The target is the J domain of chaperone protein dnaJ 72 from Arabidopsis thaliana: DHYQVLGVTRNATKKEVKDAFRRLAIKYHPDKHAQSPEHVRHNATVRFKLVSEAYEVLNDDLKRASYNAGS

The starting binder is an antibody Fv: VH: EVQLVQSGAEVKKPGESLKISCKGSGYTFSIFAIGWVRQMPGKGLEWMGYISPFISLIRYSEKFKVQVTISADKSISTAYLQWSSLKASDTAMYYCARIDYDDLTYIGMSVWGQGTLVTVSS VL: DIVMTQTPLSLSVTPGQPASISCRSSQSLLYSDGKNYLHWYLQKPGQSPQLLIYEASNRFSGVPDRFSGSGSGTDFTLKISRVEAEDVGVYYCMQTLRIPETFGQGTKVEIK

Predicted complex (target, then binder):
């Protein structure tokens, strides 16, 4: 669930979605983990991709509406 | 509940191919890595490699890299371990396991399949 | 490859008595993030392995508090404060700092 991935409610405003994305993207960014042990780097990459995909959907009015209707 | 169910025991001859499966249920399959572990008869555990389906990443122990292929099919929540040409020395129990994290903290192989016994003999 | 060496390889324990298993690695498992990438597994007779301890000292969910892990760097210990019949099996340490990830040889724990 994209809302759970970003840690926001289904009623989150665009600002709340963007703020959550910014915080989590910084946390999981590959550059922050480039020197970490391999499985930590890979897990961070998984998390970063999840956060990025959630943001791509929830920050776009049409995609968010379509996502909500299909869920 | 989270489960990994492996395909059944196999009895094969040297030179034959084989693909064994590990099907995950009760969770979002693609976002968790699946590791493969070999246990030869009467021996300890050996890490073979893992696959992270969501990011299309596969890692092998160099020992096994030429001998097996690790793959997954996200659409049916299944990971695979495959040999193109079995040897008698491939006789072993093979486990799959889901690798867990708590946020960025490594937890480990917390959910295991029941194992698949592969016997290769002439 | 990081070599993991367990001692003893076999341990026979009177029920209710403590047991201690040592695991030594050929390289430090303590990373700059302050974590030790060392874990403990138990394989009971006829069963799949199960996770006991992760990152040297954290008990996995559902693992009884009689199990504890300690150590850092290259030397690690798993302790069972009071061994019970259900604790029999083979205990493995495992490192996940570097590929290939590696297990120790295992320590077989029996009740005498």
């Amino acid at each position: 669930d994209h809302y759970q991935v970003l840690g926001v409610t289904r009623n989150a405003t665009k600002k709340e979605v963007k703020d959550a994305f910014r915080r989590l993207a910084i946390k999981y960014h590959p550059d922050k983990h480039a020197q970490s042990p391999e499985h930590v780097r890979h897990n961070a990459t998984v998390r970063f991709k999840l956060v990025s995909e959630a943001y791509e959907v929830l920050n776009d009015d049409l995609k968010r509406a379509s996502y909500n209707a299909g869920s | 509940e989270v489960q990994l169910v492996q395909s059944g025991a196999e009895v094969k001859k040297p030179g034959e191919s084989l693909k064994i499966s590990c099907k995950g249920s009760g969770y979002t399959f693609s976002i968790f890595a699946i590791g493969w572990v070999r246990q030869m008869p009467g021996k300890g555990l050996e890490w073979m490699g893992y696959i992270s389906p969501f990011i299309s990443l596969i890692r092998y122990s160099e020992k096994f890299k030429v001998q097996v292929t690790i793959s997954a099919d996200k659409s049916i929540s299944t990971a695979y371990l495959q040999w193109s040409s079995l040897k008698a020395s491939d006789t072993a129990m093979y486990y799959c396991a889901r690798i867990d994290y708590d946020d960025l903290t490594y937890i480990g192989m917390s959910v295991w399949g029941q194992g698949t016994l592969v016997t290769v003999s002439s | 490859d990081i070599v993991m060496t367990q001692t003893p390889l076999s341990l026979s324990v009177t029920p209710g008595q403590p047991a201690s298993i040592s695991c030594r690695s050929s390289q430090s498992l303590l990373y700059s993030d302050g974590k030790n990438y060392l874990h403990w597994y138990l394989q009971k007779p006829g069963q799949s392995p199960q996770l006991l301890i992760y990152e040297a000292s954290n008990r996995f969910s559902g693992v009884p508090d009689r199990f504890s892990g300690s150590g850092s760097g290259t030397d690690f210990t798993l302790k069972i404060s009071r061994v019970e019949a259900e604790d029999v099996g083979v205990y493995y340490c495992m490192q996940t700092l570097r590929i290939p990830e590696t297990f120790g040889q295992g320590t077989k724990v029996e009740i005498k």

The site is mostly helical. VH meets the target from Glu38 to Glu53 and reaches across to Lys27 and Tyr28, while VL covers the Gln35–Pro37 loop and the start of the adjoining helix. Binder residues always carry VH or VL and are numbered sequentially along each chain; unlabelled residues are the target's. All structures and outcomes here are computed predictions, and none comes from an assay. The parent is the best design so far.

Q: VH Ile31 rests on Leu50, while VH Asp103 forms a salt bridge with Lys27 and a hydrogen bond with Tyr28. Does the variant with VH p.Ile31Phe and VH p.Asp103Met show enhanced predicted affinity over the parent?

A: No, greatly diminished. VH Phe31 still meets Leu50. VH Met103 keeps a backbone hydrogen bond to Asn43 but loses Lys27 and Tyr28. The missing carboxylate is the likelier cause, though neither replacement is tested alone.

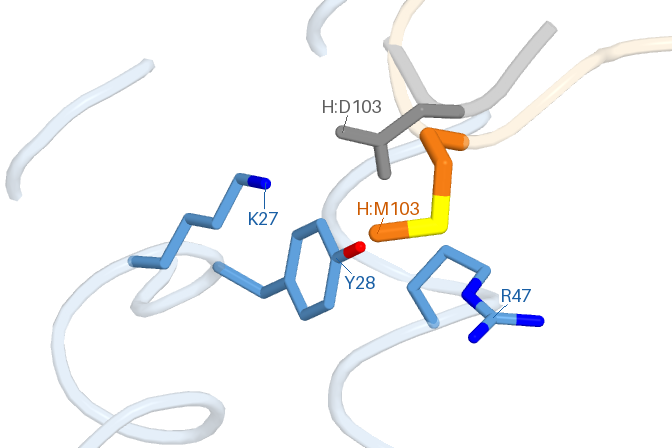
VH p.Asp103Met, with the old side chain gray, the new one orange, and target Lys27, Tyr28 and Arg47 blue. Throughout, dashed lines are the polar contacts of just the one model drawn; the discussion ignores those that don't recur across predictions.

Q: VH Leu104 lies against Lys27, Tyr28 and Ala44, and VL Tyr37 against Pro37 and Val40. Up, down or flat: how do VH p.Leu104Arg and VL p.Tyr37Phe affect predicted binding?

A: Down. VL Phe37 keeps the same neighbours, but VH Arg104 loses Ala44, and VH Leu57 leaves His42. A positive charge beside Lys27 probably suits this patch less than a compact hydrophobic group does.

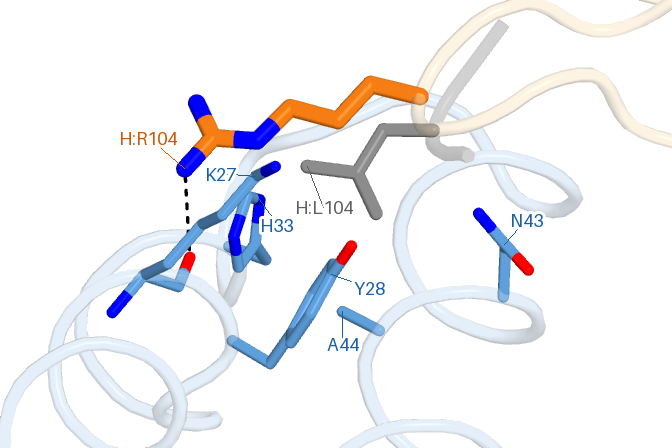
VH p.Leu104Arg among target Lys27, Tyr28, His33, Asn43 and Ala44.

Q: VH Tyr50 hydrogen-bonds to His42, and VH Phe54 covers Val46, Lys49, Leu50 and Glu53. Do VH p.Tyr50Trp and VH p.Phe54Leu make this a better predicted binder?

A: No, it's about the same, and the parent stays. VH Trp50 trades the hydrogen bond for packing against Glu38, His39 and His42. VH Leu54 holds the hydrophobic patch but loses Glu53 and a backbone bond to Lys49. Both may be tolerated, or a gain may offset a loss.

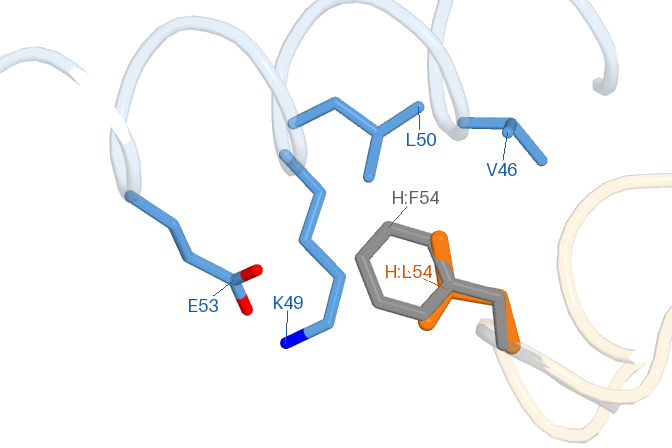
VH p.Phe54Leu against target Val46, Lys49, Leu50 and Glu53.

Q: VH Asp103 engages Lys27 and Tyr28, and VL Tyr37 touches Pro37 and Val40. Does the variant with VH p.Asp103Pro and VL p.Tyr37Phe show enhanced computed affinity?

A: No, diminished. VH Pro103 retains only the backbone bond to Asn43, while VL Phe37 packs as before. The lost polar links are the natural suspect, although the tyrosine hydroxyl could matter too.

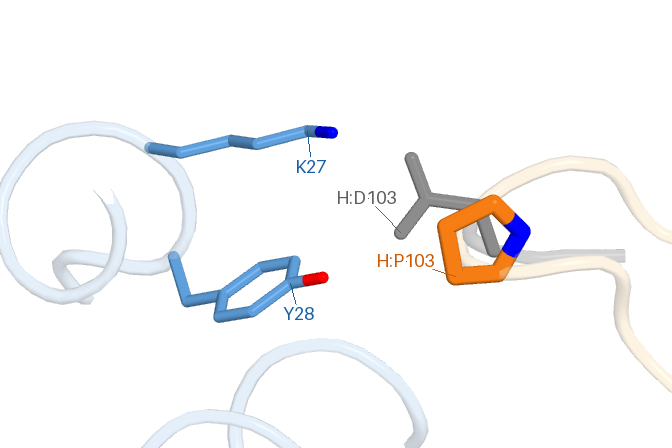
VH p.Asp103Pro beside target Lys27 and Tyr28.

Q: VH Phe54 covers the patch around Leu50, and VL Tyr31 lies along Gln35, Ser36 and Pro37, bonding to the Gln35 backbone. Up, down or flat: where does modelled binding go with VH p.Phe54Asn and VL p.Tyr31Arg?

A: Far down. VH Asn54 loses Leu50 and Glu53. VL Arg31 keeps the hydrogen bond but no longer packs against Gln35. Leucine at VH 54 keeps Leu50 in a variant that holds level, which suggests that hydrophobic cover matters there.

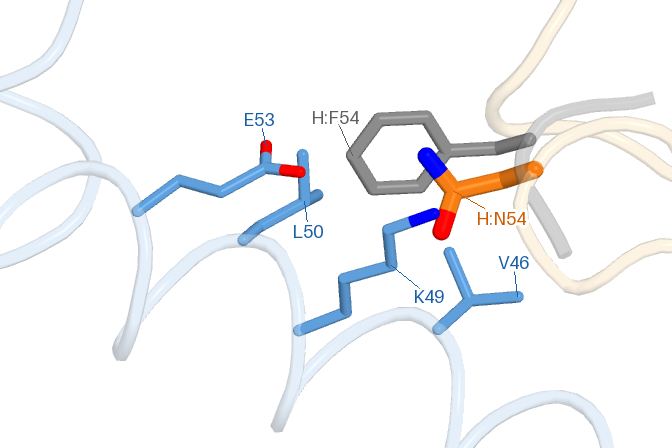
VH p.Phe54Asn against target Val46, Lys49, Leu50 and Glu53.

Q: VH Ser52 only grazes Val46, and VL Tyr31 bonds to the Gln35 backbone. Do VH p.Ser52Trp and VL p.Tyr31Phe make this a better predicted binder?

A: Yes, they do, and both enter the parent. VH Trp52 spreads over His39, His42, Asn43 and Val46, and VH Leu104 gains His33. VL Phe31 keeps Ser36 and Pro37 but lets go of Gln35. The indole plausibly fills space that serine leaves empty, though the gain belongs to the pair.

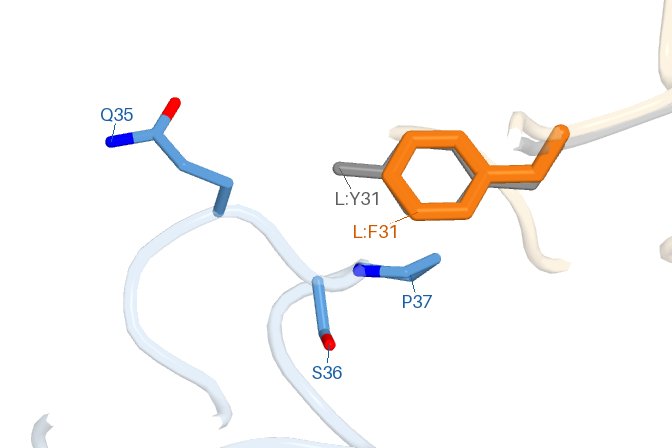
VL p.Tyr31Phe along target Gln35, Ser36 and Pro37.

Q: VL Phe31 now sits on Ser36 and Pro37, and VL Leu97 just brushes Pro37. Does the variant with VL p.Phe31Gln and VL p.Leu97Phe show enhanced predicted affinity over this parent?

A: Yes, enhanced, and both are carried forward. VL Gln31 gives up Ser36, keeps Pro37 and restores the bond to the Gln35 backbone, while VL Phe97 hardly reaches Pro37. VH Tyr101 also gains a bond to the Val40 backbone. An amide suits exposed loop backbone, which may explain part of the gain.

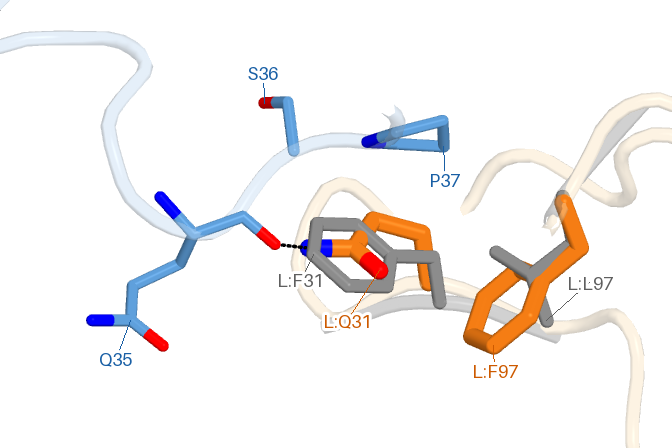
VL p.Phe31Gln and VL p.Leu97Phe near target Gln35, Ser36 and Pro37.

Q: In this parent VH Asp103 holds Lys27 and Tyr28, with backbone bonds to Asn43 and Arg47, and VH Tyr106 leans on His39. Up, down or flat: how do VH p.Asp103Tyr and VH p.Tyr106His affect computed binding?

A: Sharply down. VH Tyr103 touches Lys27 and Tyr28 without bonding to them and loses Arg47, while VH His106 still meets His39. Packing appears to be a poor substitute for the charge pair.

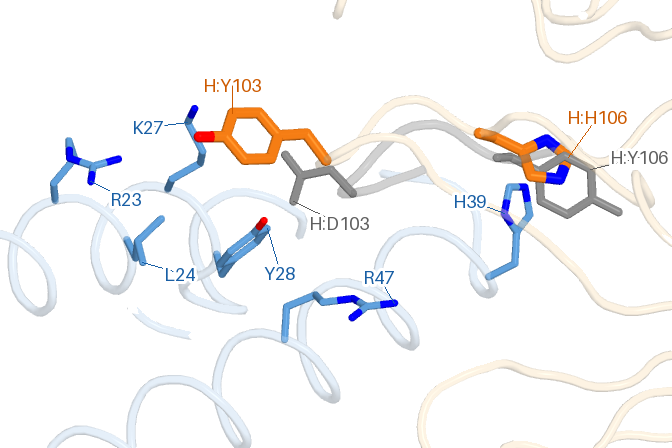
VH p.Asp103Tyr and VH p.Tyr106His with target residues including Lys27, Tyr28, His39 and Arg47.

Q: VH Ile31 touches Leu50, and VH Asp103 pairs with Lys27. Do VH p.Ile31Trp and VH p.Asp103Arg make this a better predicted binder?

A: No, a worse one. VH Trp31 finds nothing beyond Leu50, and VH Arg103 keeps only the backbone bond to Asn43. Losing the salt bridge probably hurts, but the contacts do not explain why this variant suffers less than several with a neutral residue there.

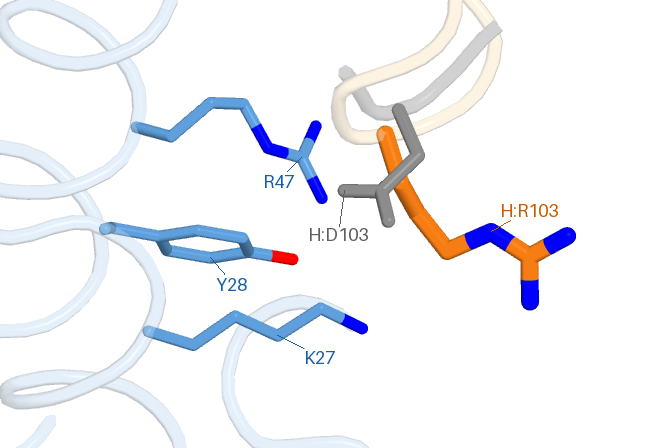
VH p.Asp103Arg near target Lys27, Tyr28 and Arg47.

Q: VH Leu57 contacts His42, and VH Tyr106 contacts His39. Up, down or flat: what do VH p.Leu57Tyr and VH p.Tyr106Asn do to expected binding?

A: Far down. Yet VH Tyr57 keeps His42 and adds a hydrogen bond to Glu38, and VH Asn106 still reaches His39. Elsewhere VH Ile55 loses Thr45 and VH Tyr101 loses Val40. The ring at VH 106 may support its loop, but the contacts hardly account for so large a drop.

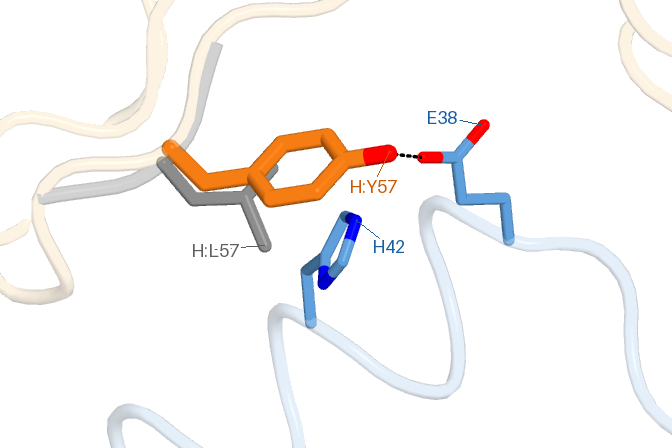
VH p.Leu57Tyr beside target Glu38 and His42.

Q: VH Tyr50 lies against His39 and His42 and bonds to the His39 backbone, while VL Gln31 meets Gln35 and Pro37. Does the variant with VH p.Tyr50Ser and VL p.Gln31Tyr show enhanced modelled affinity?

A: No, diminished. VL Tyr31 bonds to the backbones of Gln35 and Ser36, but VH Ser50 makes no lasting contact, and VH Trp52 loses Asn43 and Val46. A large ring at VH 50 may both cover the histidines and brace the tryptophan.

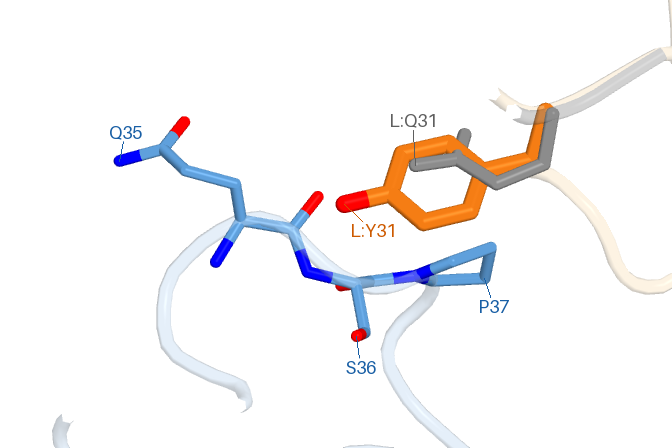
VL p.Gln31Tyr along target Gln35, Ser36 and Pro37.

Q: VH Leu104 nestles among Lys27, Tyr28, His33 and Ala44, and VL Thr96 bonds to His39 through side chain and backbone. Do VH p.Leu104Trp and VL p.Thr96Ile make this a better predicted binder?

A: No, a much worse one. VH Trp104 loses Ala44, perhaps because it is too bulky to settle in. VL Ile96, which has no hydroxyl, leaves His39 and merely skims Pro37. Either loss could be responsible.

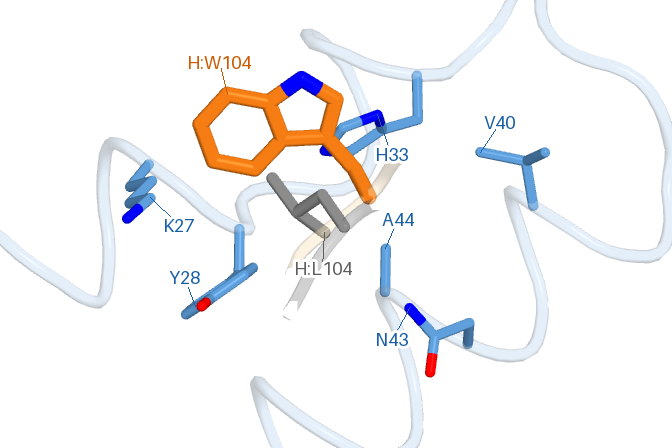
VH p.Leu104Trp among target Lys27, Tyr28, His33, Val40, Asn43 and Ala44.

Q: VH Asp103 links to Lys27, Tyr28, Asn43 and Arg47, and VH Tyr106 rests on His39. Does the variant with VH p.Asp103Thr and VH p.Tyr106His show enhanced predicted affinity?

A: No, greatly diminished. VH Thr103 keeps only Asn43, so a small neutral polar group seems insufficient. VH His106 stays on His39, but both variants containing it fall steeply, and it may share the blame.

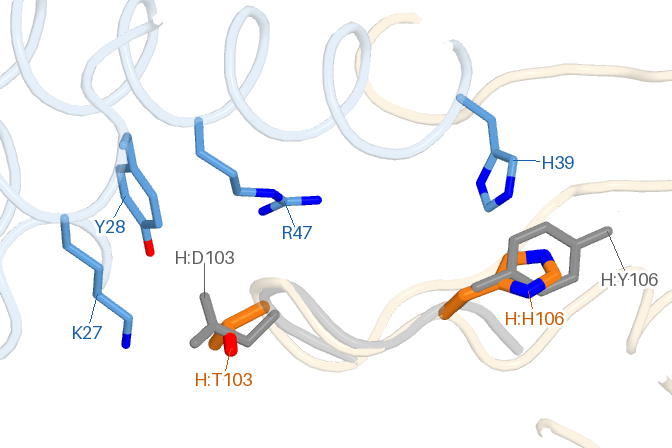
VH p.Asp103Thr and VH p.Tyr106His with target Lys27, Tyr28, His39 and Arg47.

Q: VH Arg59 forms a salt bridge with Glu38, and VH Tyr106 touches His39. Up, down or flat: how do VH p.Arg59Phe and VH p.Tyr106Phe affect computed binding?

A: Steeply down. The complex cannot be modelled reliably, so the new contacts are unknown. Removing the charge that pairs with Glu38 is a plausible cause, though the lost hydroxyl may contribute.

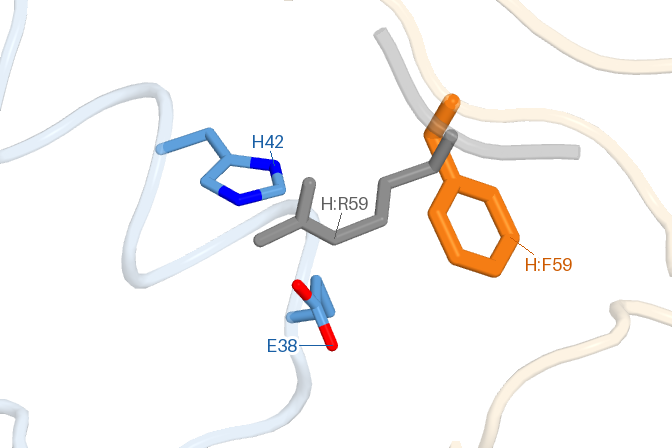
VH p.Arg59Phe with target Glu38 and His42.

Q: VH Tyr50 covers His39 and His42, and VH Asp103 holds Lys27 and Tyr28. Do VH p.Tyr50Leu and VH p.Asp103Gln make this a better predicted binder?

A: No, a far worse one. VH Gln103 hydrogen-bonds to Lys27 but lacks the charge and loses Tyr28. VH Leu50 touches only His39, and VH Trp52 again slips off Asn43 and Val46, which fits the idea of an aromatic brace.

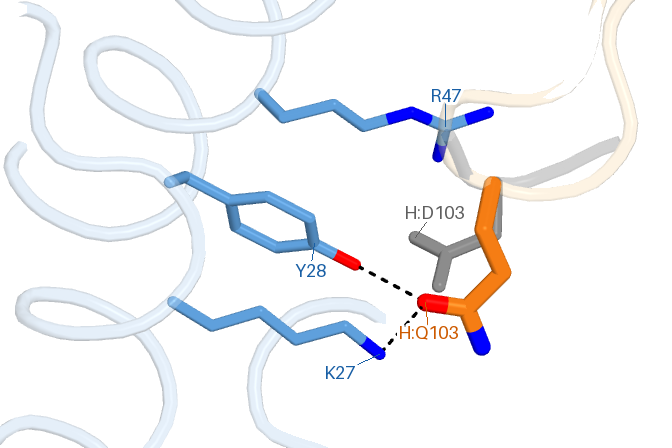
VH p.Asp103Gln near target Lys27, Tyr28 and Arg47.

Q: VL Thr96 hydrogen-bonds to His39, which VL Glu101 only just reaches. Does the variant with VL p.Thr96Tyr and VL p.Glu101Arg show enhanced expected affinity?

A: No, greatly diminished. No trustworthy arrangement of the complex emerges. The larger side chains may crowd His39, and the charge reversal may disturb its surroundings, but both ideas are conjecture.

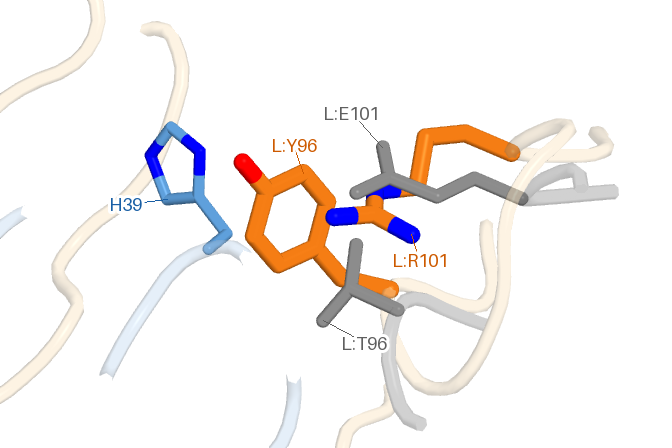
VL p.Thr96Tyr and VL p.Glu101Arg with target His39.

Q: VH Asp103 makes polar links to Lys27 and Tyr28, as VL Thr96 does to His39. Up, down or flat: where do VH p.Asp103Ile and VL p.Thr96Leu take predicted binding?

A: Far down. The binder's placement is too uncertain for contacts to be read. Neither new side chain can hydrogen-bond, so the variant probably weakens separate anchors at once.

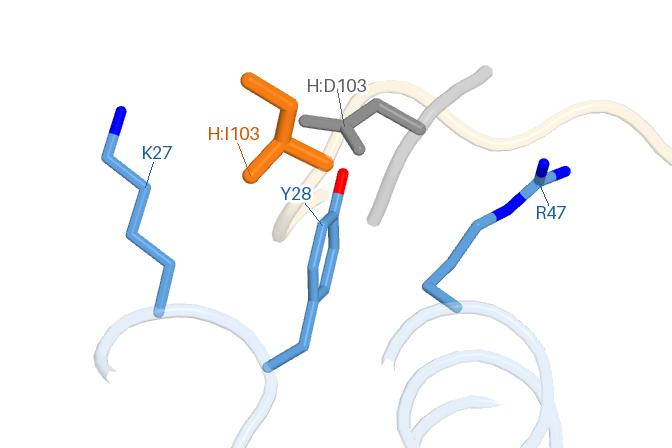
VH p.Asp103Ile with target Lys27, Tyr28 and Arg47.

Q: VH Asp103 engages Lys27, Tyr28, Asn43 and Arg47, while VL Phe97 grazes Pro37. Do VH p.Asp103Gly and VL p.Phe97Leu make this a better predicted binder?

A: No, a worse one. VH Gly103 retains just the backbone bond to Asn43, and VL Leu97 stays at the fringe of Pro37. The missing carboxylate again seems the likelier cause, although the VL replacement also undoes part of an earlier favorable pair.

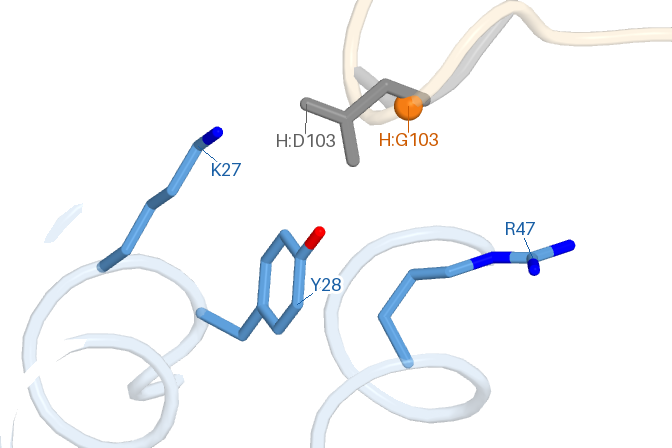
VH p.Asp103Gly near target Lys27, Tyr28 and Arg47.

The best design overall differs from the start by VH p.Ser52Trp, VL p.Tyr31Gln and VL p.Leu97Phe. It is predicted to bind better than the start, and its interface is modelled with confidence.

Its sequence is: VH: EVQLVQSGAEVKKPGESLKISCKGSGYTFSIFAIGWVRQMPGKGLEWMGYIWPFISLIRYSEKFKVQVTISADKSISTAYLQWSSLKASDTAMYYCARIDYDDLTYIGMSVWGQGTLVTVSS VL: DIVMTQTPLSLSVTPGQPASISCRSSQSLLQSDGKNYLHWYLQKPGQSPQLLIYEASNRFSGVPDRFSGSGSGTDFTLKISRVEAEDVGVYYCMQTFRIPETFGQGTKVEIK

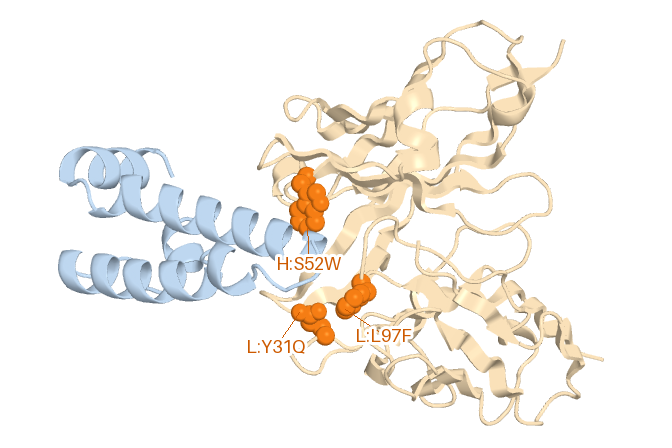
The final complex, with the target pale blue, the binder pale orange, and side chains that differ from the start as orange spheres.

What does this target want from a binder? The predictions favor complementary charges: VH Asp103 facing Lys27 and Tyr28, and VH Arg59 facing Glu38. Replacements always come in pairs, so each preference is an inference, but the aspartate has the most support, since every variant lacking it is predicted to bind worse.

Along the helix, the predictions favor large aromatics at VH 50 and VH 52 over His39 and His42, and a hydrophobic side chain at VH 54 over Val46 and Leu50, where leucine may serve as well as phenylalanine. They also favor a compact VH Leu104 reaching Ala44, and VL Thr96 and VH Tyr106 around His39. At the loop, the favored pairing is VL Gln31, bonding to the Gln35 backbone, with VL Phe97, whose role the contacts leave unclear.

They disfavor removing either salt bridge, shrinking VH 50, putting a small polar group at VH 54, adding bulk or positive charge at VH 104, and giving up the hydrogen bonds from VL 96 to His39.